User: How does the starting minibinder sit on its target, bifunctional nitric oxide dioxygenase/dihydropteridine reductase 2 from Pseudomonadota?

Target: MDDTVELFPPSGEFVLIEGSKPLVLISGGVGITPTLAMAEAALQAGGRHVVFIHYARNAGAQAFQAVIDDWRERYAQFAAHVVYSEATAGDVPANTVTGLASTEHLQQWLPEDTDVEAYFLGPKPFMVFMKRALHELGVPDGQSHYEFFGPAEALA

Starting design: HYYLYRVRSDSKGRMLGVVVIAEDERSFRRGLRRLRRLARRYGLPRIYEGKVDGYWLALALRA

Backbone model:
């Protein structure tokens, strides 16, 4: 058991700020997993618009596609946008666009009133970009929440 | 190695979900056991698993 404790990755927490403000959840890669958990909690609670934005290289790098499709049908307050960086525009599902993360996506998909609770999670360069982009778009810094993800952090 | 995340509400810290992300199967099995224990303790019976790009994923959610 001794070695198991040292190999156990650090625990992390996301705290979902409850309330009626729109919830914006932005993820890259495996960051989809904690943001899906937050989305589910907010959708079950109701009374809140949920904007979910996920970046992946392609369909093979996106987990939980069926869950997102189901929630689009089930919850009118759920708006999900998926972006593939390594796909041809004609080869993607109807609710998916191609390209890299950009402020234009955020301008298009976020509410015009940026008094929202935003969470973003993904690789470090993605996190640096999103923190800056949300700030520049007017999301209050205290309402812009993030966590770094990566296997190397599990070893530290 | 794996990450384990807890998702809580800001009010009384109510457990909303538990997440595991692992790079290999052995770490995932350890993380999944821990996730299942937390799921039982905190009433998170809906468990989803996924695997993509060599990552092993699980999440446990409220009913």
């Amino acid at each position: 058991m001794d070695d198991t404790v040292e190999l156990f990755p650090p625990s992390g927490e996301f705290v979902l700020i409850e309330g009626s403000k729109p919830l914006v959840l932005i993820s890259g890669g495996v960051g989809i997993t904690p943001t899906l958990a937050m989305a589910e909690a907010a959708l079950q609670a109701g009374g809140r618009h949920v904007v979910f934005i996920h970046y992946a290289r392609n369909a093979g790098a996106q987990a939980f596609q069926a869950v997102i499709d189901d929630w689009r049908e089930r919850y009118a307050q759920f708006a999900a946008h998926v972006v593939y960086s390594e796909a041809t525009a004609g080869d993607v599902p109807a609710n998916t666009v191609t390209g890299l993360a950009s402020t234009e996506h955020l301008q298009q998909w976020l509410p015009e009133d940026t008094d929202v609770e935003a969470y973003f999670l993904g690789p470090k360069p993605f996190m640096v970009f999103m923190k800056r982009a949300l700030h520049e778009l007017g999301v209050p810094d205290g309402q812009s929440h993030y966590e770094f993800f990566g296997p190397a952090e599990a070893l530290a | 190695h794996y990450y384990l995340y807890r998702v809580r509400s800001d009010s009384k810290g109510r457990m909303l979900g538990v997440v595991v992300i692992a790079e290999d199967e052995r770490s995932f099995r350890r993380g999944l056991r821990r996730l299942r224990r937390l799921a039982r303790r905190y009433g998170l019976p809906r468990i989803y698993e996924g695997k993509v790009d060599g990552y092993w994923l699980a999440l446990a959610l409220r009913a």

Advisor: All structures and binding effects here are computed, not measured. The binder's first strand pairs with the target's backbone at G12, F14 and L16. Its other strands cover target V30, T33, P34, A37 and F64.

User: The first trial is Y3W. Binder Y3 rests on target F149, G150, P151 and A154. What happens?

Advisor: The predicted effect is positive, and Y3W enters the running best. W3 touches only target G150 and P151, while binder R6 and R14 gain salt bridges to target E13 and E18. The broader ring may suit the glycine-proline surface.

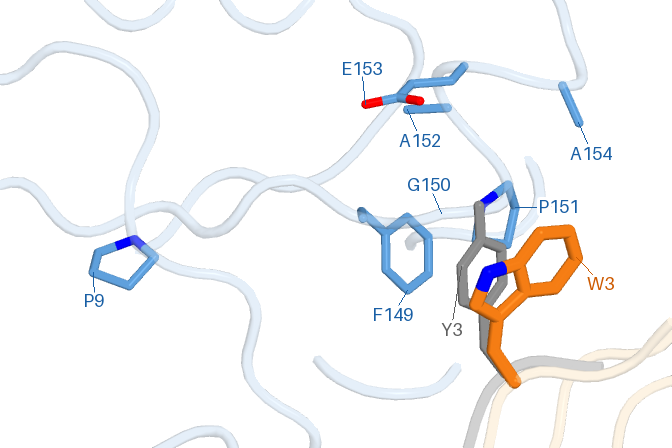
Y3W near target G150 and P151, with the old side chain gray, the new orange and target residues blue. Only one of the repeated predictions is pictured each time, with dashes for its possible hydrogen bonds; a bond that most other predictions lack is treated as absent in the text.

User: What about R6E? Binder R6 forms a salt bridge with target E13.

Advisor: It is computed to be neutral, so R6 stays. E6 puts like charges together but keeps the backbone hydrogen bonds to target G12 and F14, which probably matter more.

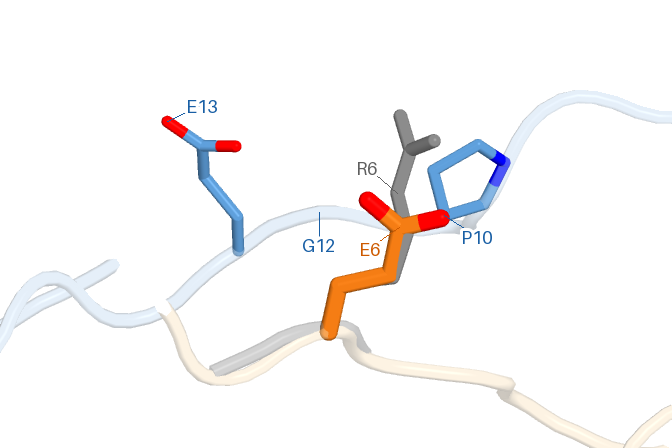
R6E beside target P10, G12 and E13.

User: And R6V+D10R? Binder R6 pairs with target E13, while D10 touches target L16 and I17 and hydrogen-bonds to E18's backbone.

Advisor: The predicted effect is strongly negative. Strand pairing survives, but the E13 salt bridge, the E18 hydrogen bond and binder R14's bridge to E18 disappear. These losses may add up, though neither edit is isolated here.

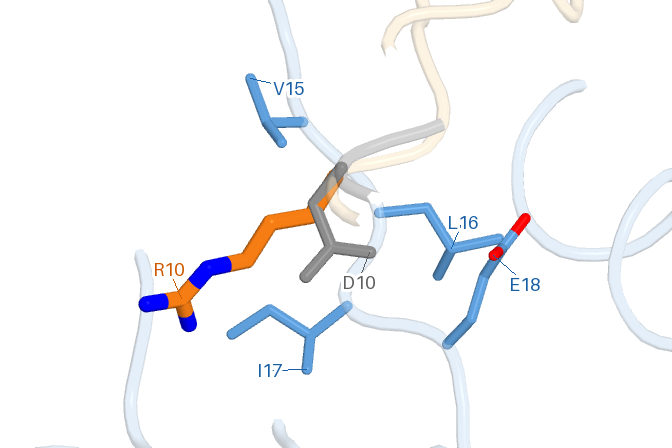
D10R beside target V15 through E18.

User: How does D10R+I21H fare? Binder D10 bonds to target E18, and I21 lies against target V30, F149 and P151.

Advisor: The pair is computed to be neutral and is not kept. R10 again lacks the E18 bond, while H21 gives up P151 and hydrogen-bonds to target T33, possibly compensating.

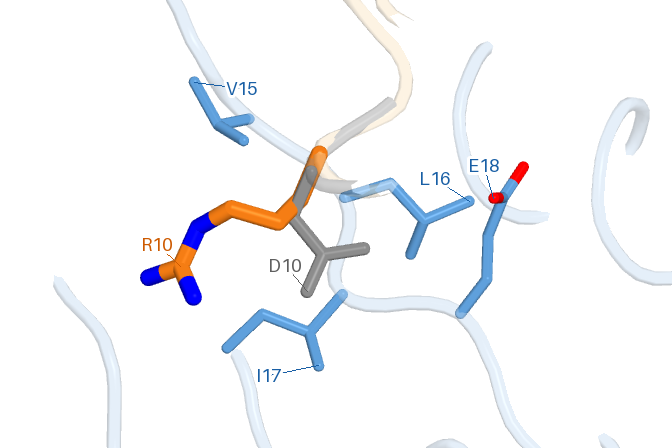
D10R near target V15, I17 and E18.

User: Next is L4A+Y5E. Binder L4 grazes target G12, and Y5 contacts target G12, F14 and F149 and hydrogen-bonds to G150's backbone.

Advisor: This is computed to be unfavorable. A4 makes little contact, and E5 bonds to G12's backbone instead of G150's. A carboxylate probably suits the two phenylalanines poorly, although L4A could contribute.

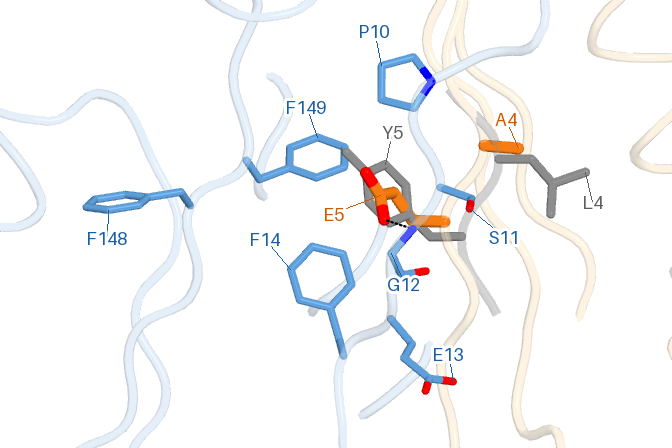
L4A+Y5E near target G12, F14 and F149.

User: What does A63K do? Binder A63 hydrogen-bonds through its backbone to target Q44.

Advisor: The predicted effect is neutral, so A63 stays. Lysine keeps that bond and adds no contact, suggesting the side chain matters little.

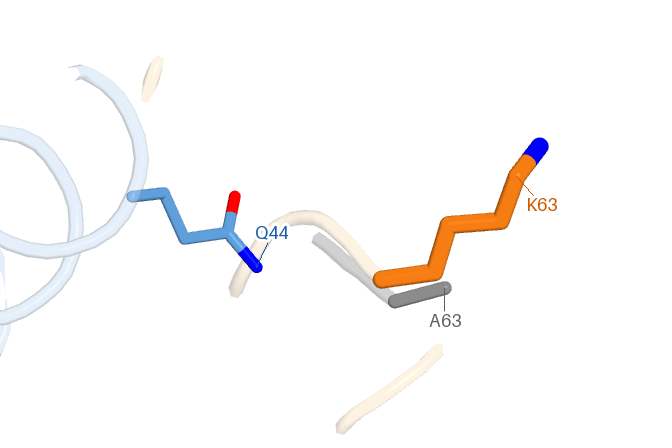
A63K beside target Q44.

User: And W3D+Y55F? Binder W3 covers target G150 and P151, and Y55 meets target V30 and L155.

Advisor: No clear change is predicted, and neither is kept. D3 leaves its patch, while F55 contacts target F8, V30 and P151. Covering P151 from another position may offset the lost tryptophan.

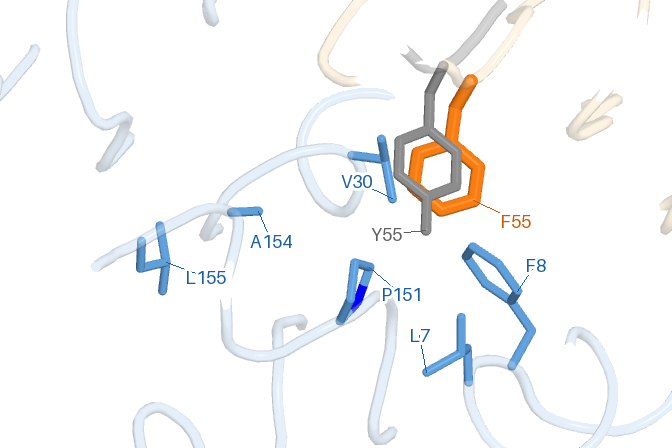
Y55F among target F8, V30, P151 and L155.

User: What about W3Q+S11N? Binder W3 sits on target G150 and P151, and binder S11 brushes target E18.

Advisor: They are computed to be neutral and are dropped. Q3 turns toward target F8 and hydrogen-bonds to target S11, perhaps replacing the ring's contribution. Binder N11 stays peripheral.

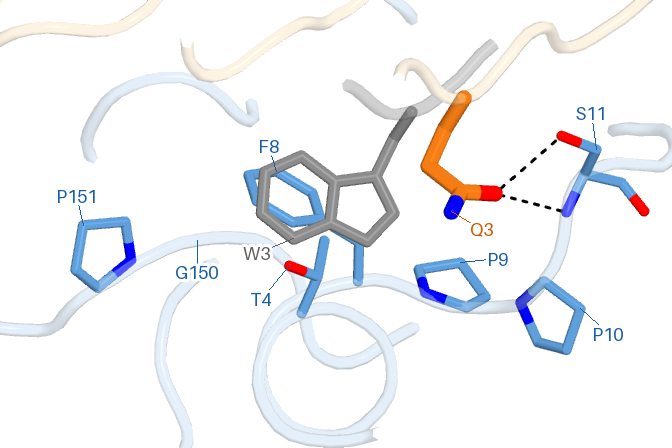
W3Q near target F8, S11, G150 and P151.

User: How about L61I, where binder L61 lies against target A37 and E40?

Advisor: The predicted effect is neutral, leaving L61 in place. Isoleucine reaches the same residues, so either aliphatic shape seems to fit.

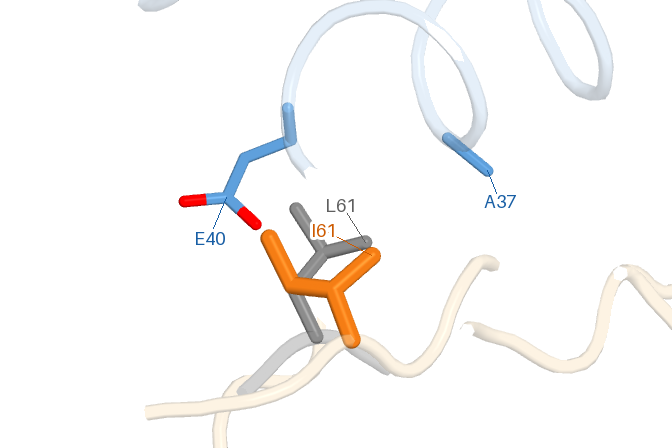
L61I against target A37 and E40.

User: And E49L+L61F? Binder E49 skims target F64, and L61 touches target A37 and E40.

Advisor: Here the predicted effect is negative. L49 remains marginal, F61 loses A37, and the salt bridges from binder R6 and R14 vanish. The ring may fit this helix poorly, but E49L could share responsibility.

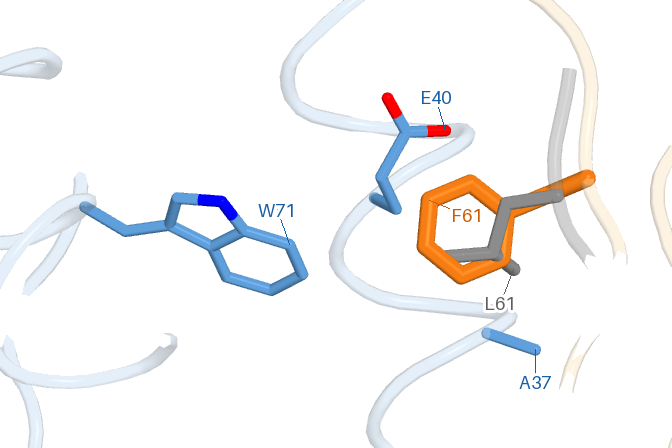
L61F near target A37, E40 and W71.

User: Next comes D10Y+E49R. Binder D10 bonds to target L16 and E18, while E49 hardly reaches target F64.

Advisor: The combination is computed to be neutral and is not adopted. R49 adds little. Y10 lies along target V15 and I17, and the backbones of binder Y10 and S11 bond to target E18, possibly replacing aspartate's contribution.

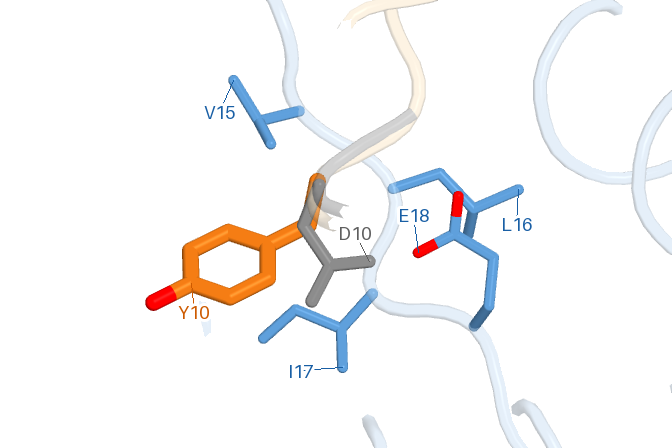
D10Y alongside target V15 through E18.

User: What of L16Y+D53E? Binder L16 touches target L16 and A41, and binder D53 forms a salt bridge with target R57.

Advisor: The predicted effect is neutral, so neither carries forward. Both preserve those contacts, which may explain it. Y16 adds a hydrogen bond to target E18, but binder R14 loses its bridge there.

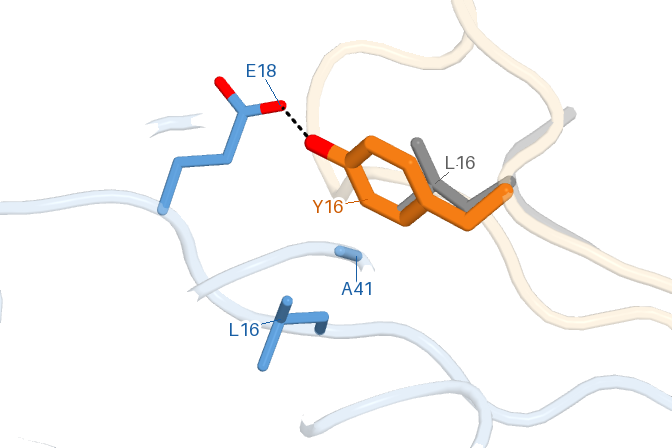
L16Y near target L16, E18 and A41.

User: And V7L+Y55V? Binder V7 lightly touches target F14, A37 and M38, and Y55 rests on target V30 and L155.

Advisor: The pair is computed to be unfavorable. L7 makes fuller contact with its neighbors, and V55 retains both partners. Crowding at 7 or the missing ring at 55 could be responsible; the contacts don't settle it.

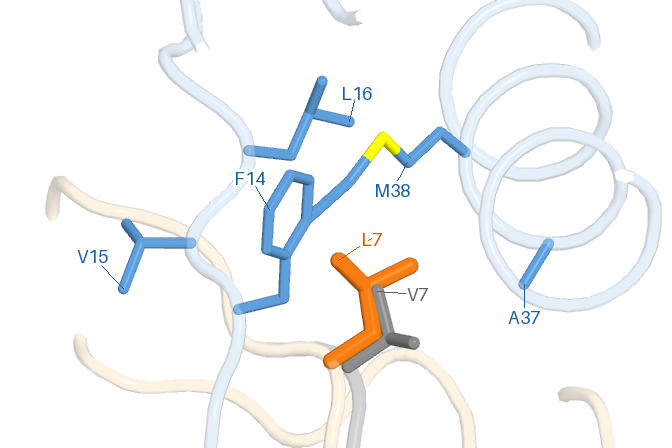
V7L among target F14, A37 and M38.

User: How does L16I+Y48L do? Binder L16 meets target L16 and A41, and Y48 covers target F64 and V67.

Advisor: It is computed to be favorable, and both edits join Y3W in the running best. I16 keeps its partners, L48 retains only F64, and binder V7 settles against target F14, P34 and A37. The sheet may seat more snugly, though neither edit can be credited alone.

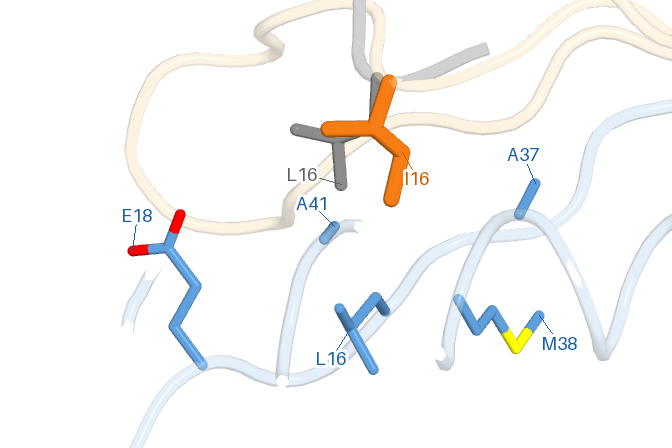
L16I near target L16, A37, M38 and A41.

User: What about L57H? Binder L57 contacts target V30, T33 and F64.

Advisor: The predicted effect is neutral, so L57 remains. Histidine keeps those neighbors and hydrogen-bonds to T33, perhaps balancing the cost of burying a polar ring.

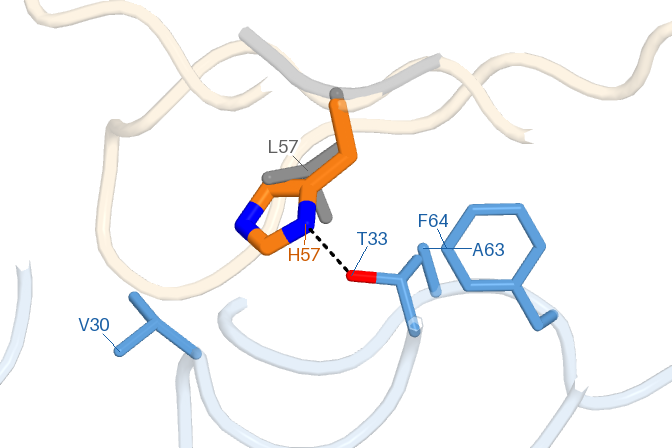
L57H among target V30, T33 and F64.

User: And D10R alone? Binder D10 touches target I17 and bonds to the backbones of L16 and E18, close to E18's negative charge.

Advisor: By itself it is computed to be unfavorable. R10 lies on target V15 and I17 and removes the like-charge pairing, but forms no salt bridge and loses the E18 bond. That loss is a plausible cost, which I21H may have masked earlier.

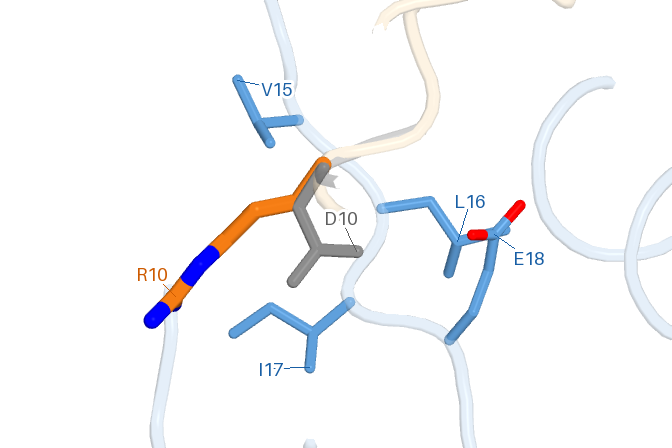
D10R by target V15, L16, I17 and E18.

User: What about R6V alone, given binder R6's salt bridge to target E13?

Advisor: The predicted effect is neutral, and R6 stays. V6 preserves strand pairing and touches target P10 and E13. This suggests D10R drove the large predicted loss of R6V+D10R, perhaps amplified by the combination, though the running best has since changed.

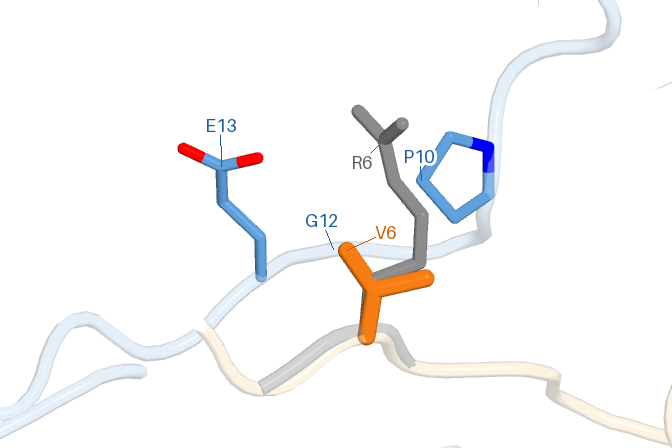
R6V near target P10, G12 and E13.

User: And V19N? Binder V19 sits against target T33 and P34.

Advisor: The predicted effect is negative. N19 loses P34 and gains no hydrogen bond to the target, so it probably buries an amide without a partner.

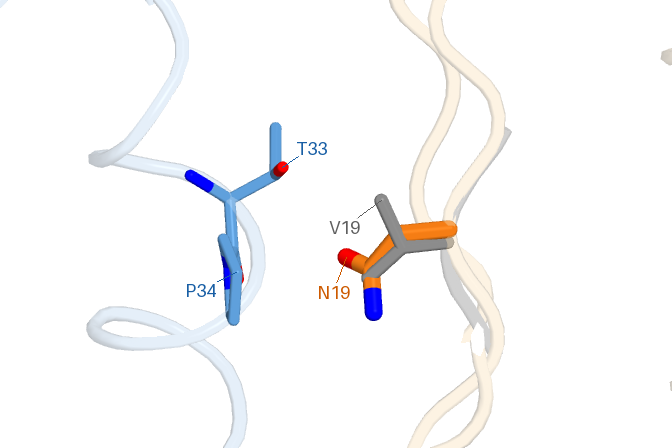
V19N beside target T33 and P34.

User: Which design comes out best overall?

Advisor: It is Y3W+L16I+Y48L, computed to be favorable relative to the start, with a confidently predicted interface.

Final design: HYWLYRVRSDSKGRMIGVVVIAEDERSFRRGLRRLRRLARRYGLPRILEGKVDGYWLALALRA

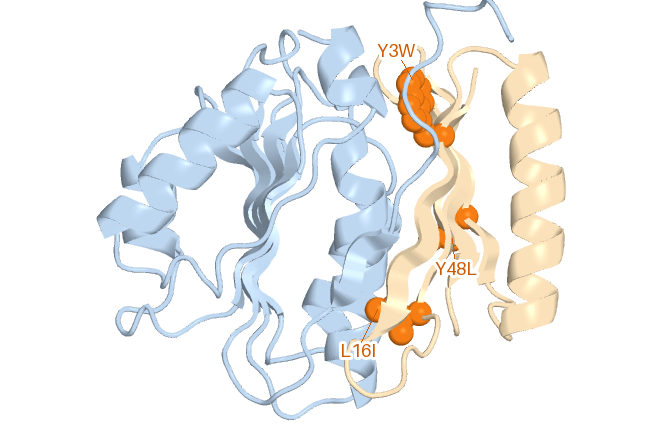
The final complex, with the target pale blue, the binder pale orange and side chains changed from the start as orange spheres.

User: What does this target want from a binder?

Advisor: The predictions favor an edge strand, around binder positions 6 to 10, paired with target G12, F14 and L16. Position 6 tolerates different charges, while 10 favors keeping a hydrogen bond to target E18, as aspartate does.

Beside that strand, they favor a largely nonpolar face: V7 and V19 against the target helix around P34, I16 on target L16 and A41 together with L48 on target F64, and leucine or isoleucine at 61. Y5 suits target F14 and F149. Tryptophan beats tyrosine at 3 in the predictions, though polar replacements hold up in combinations. Histidine appears tolerated at 21 and 57, where it hydrogen-bonds to target T33.

The predictions argue against arginine at 10 and asparagine at 19. Glutamate at 5, phenylalanine at 61, leucine at 7 and valine at 55 also warrant caution, though each appears only within an unfavorable pair.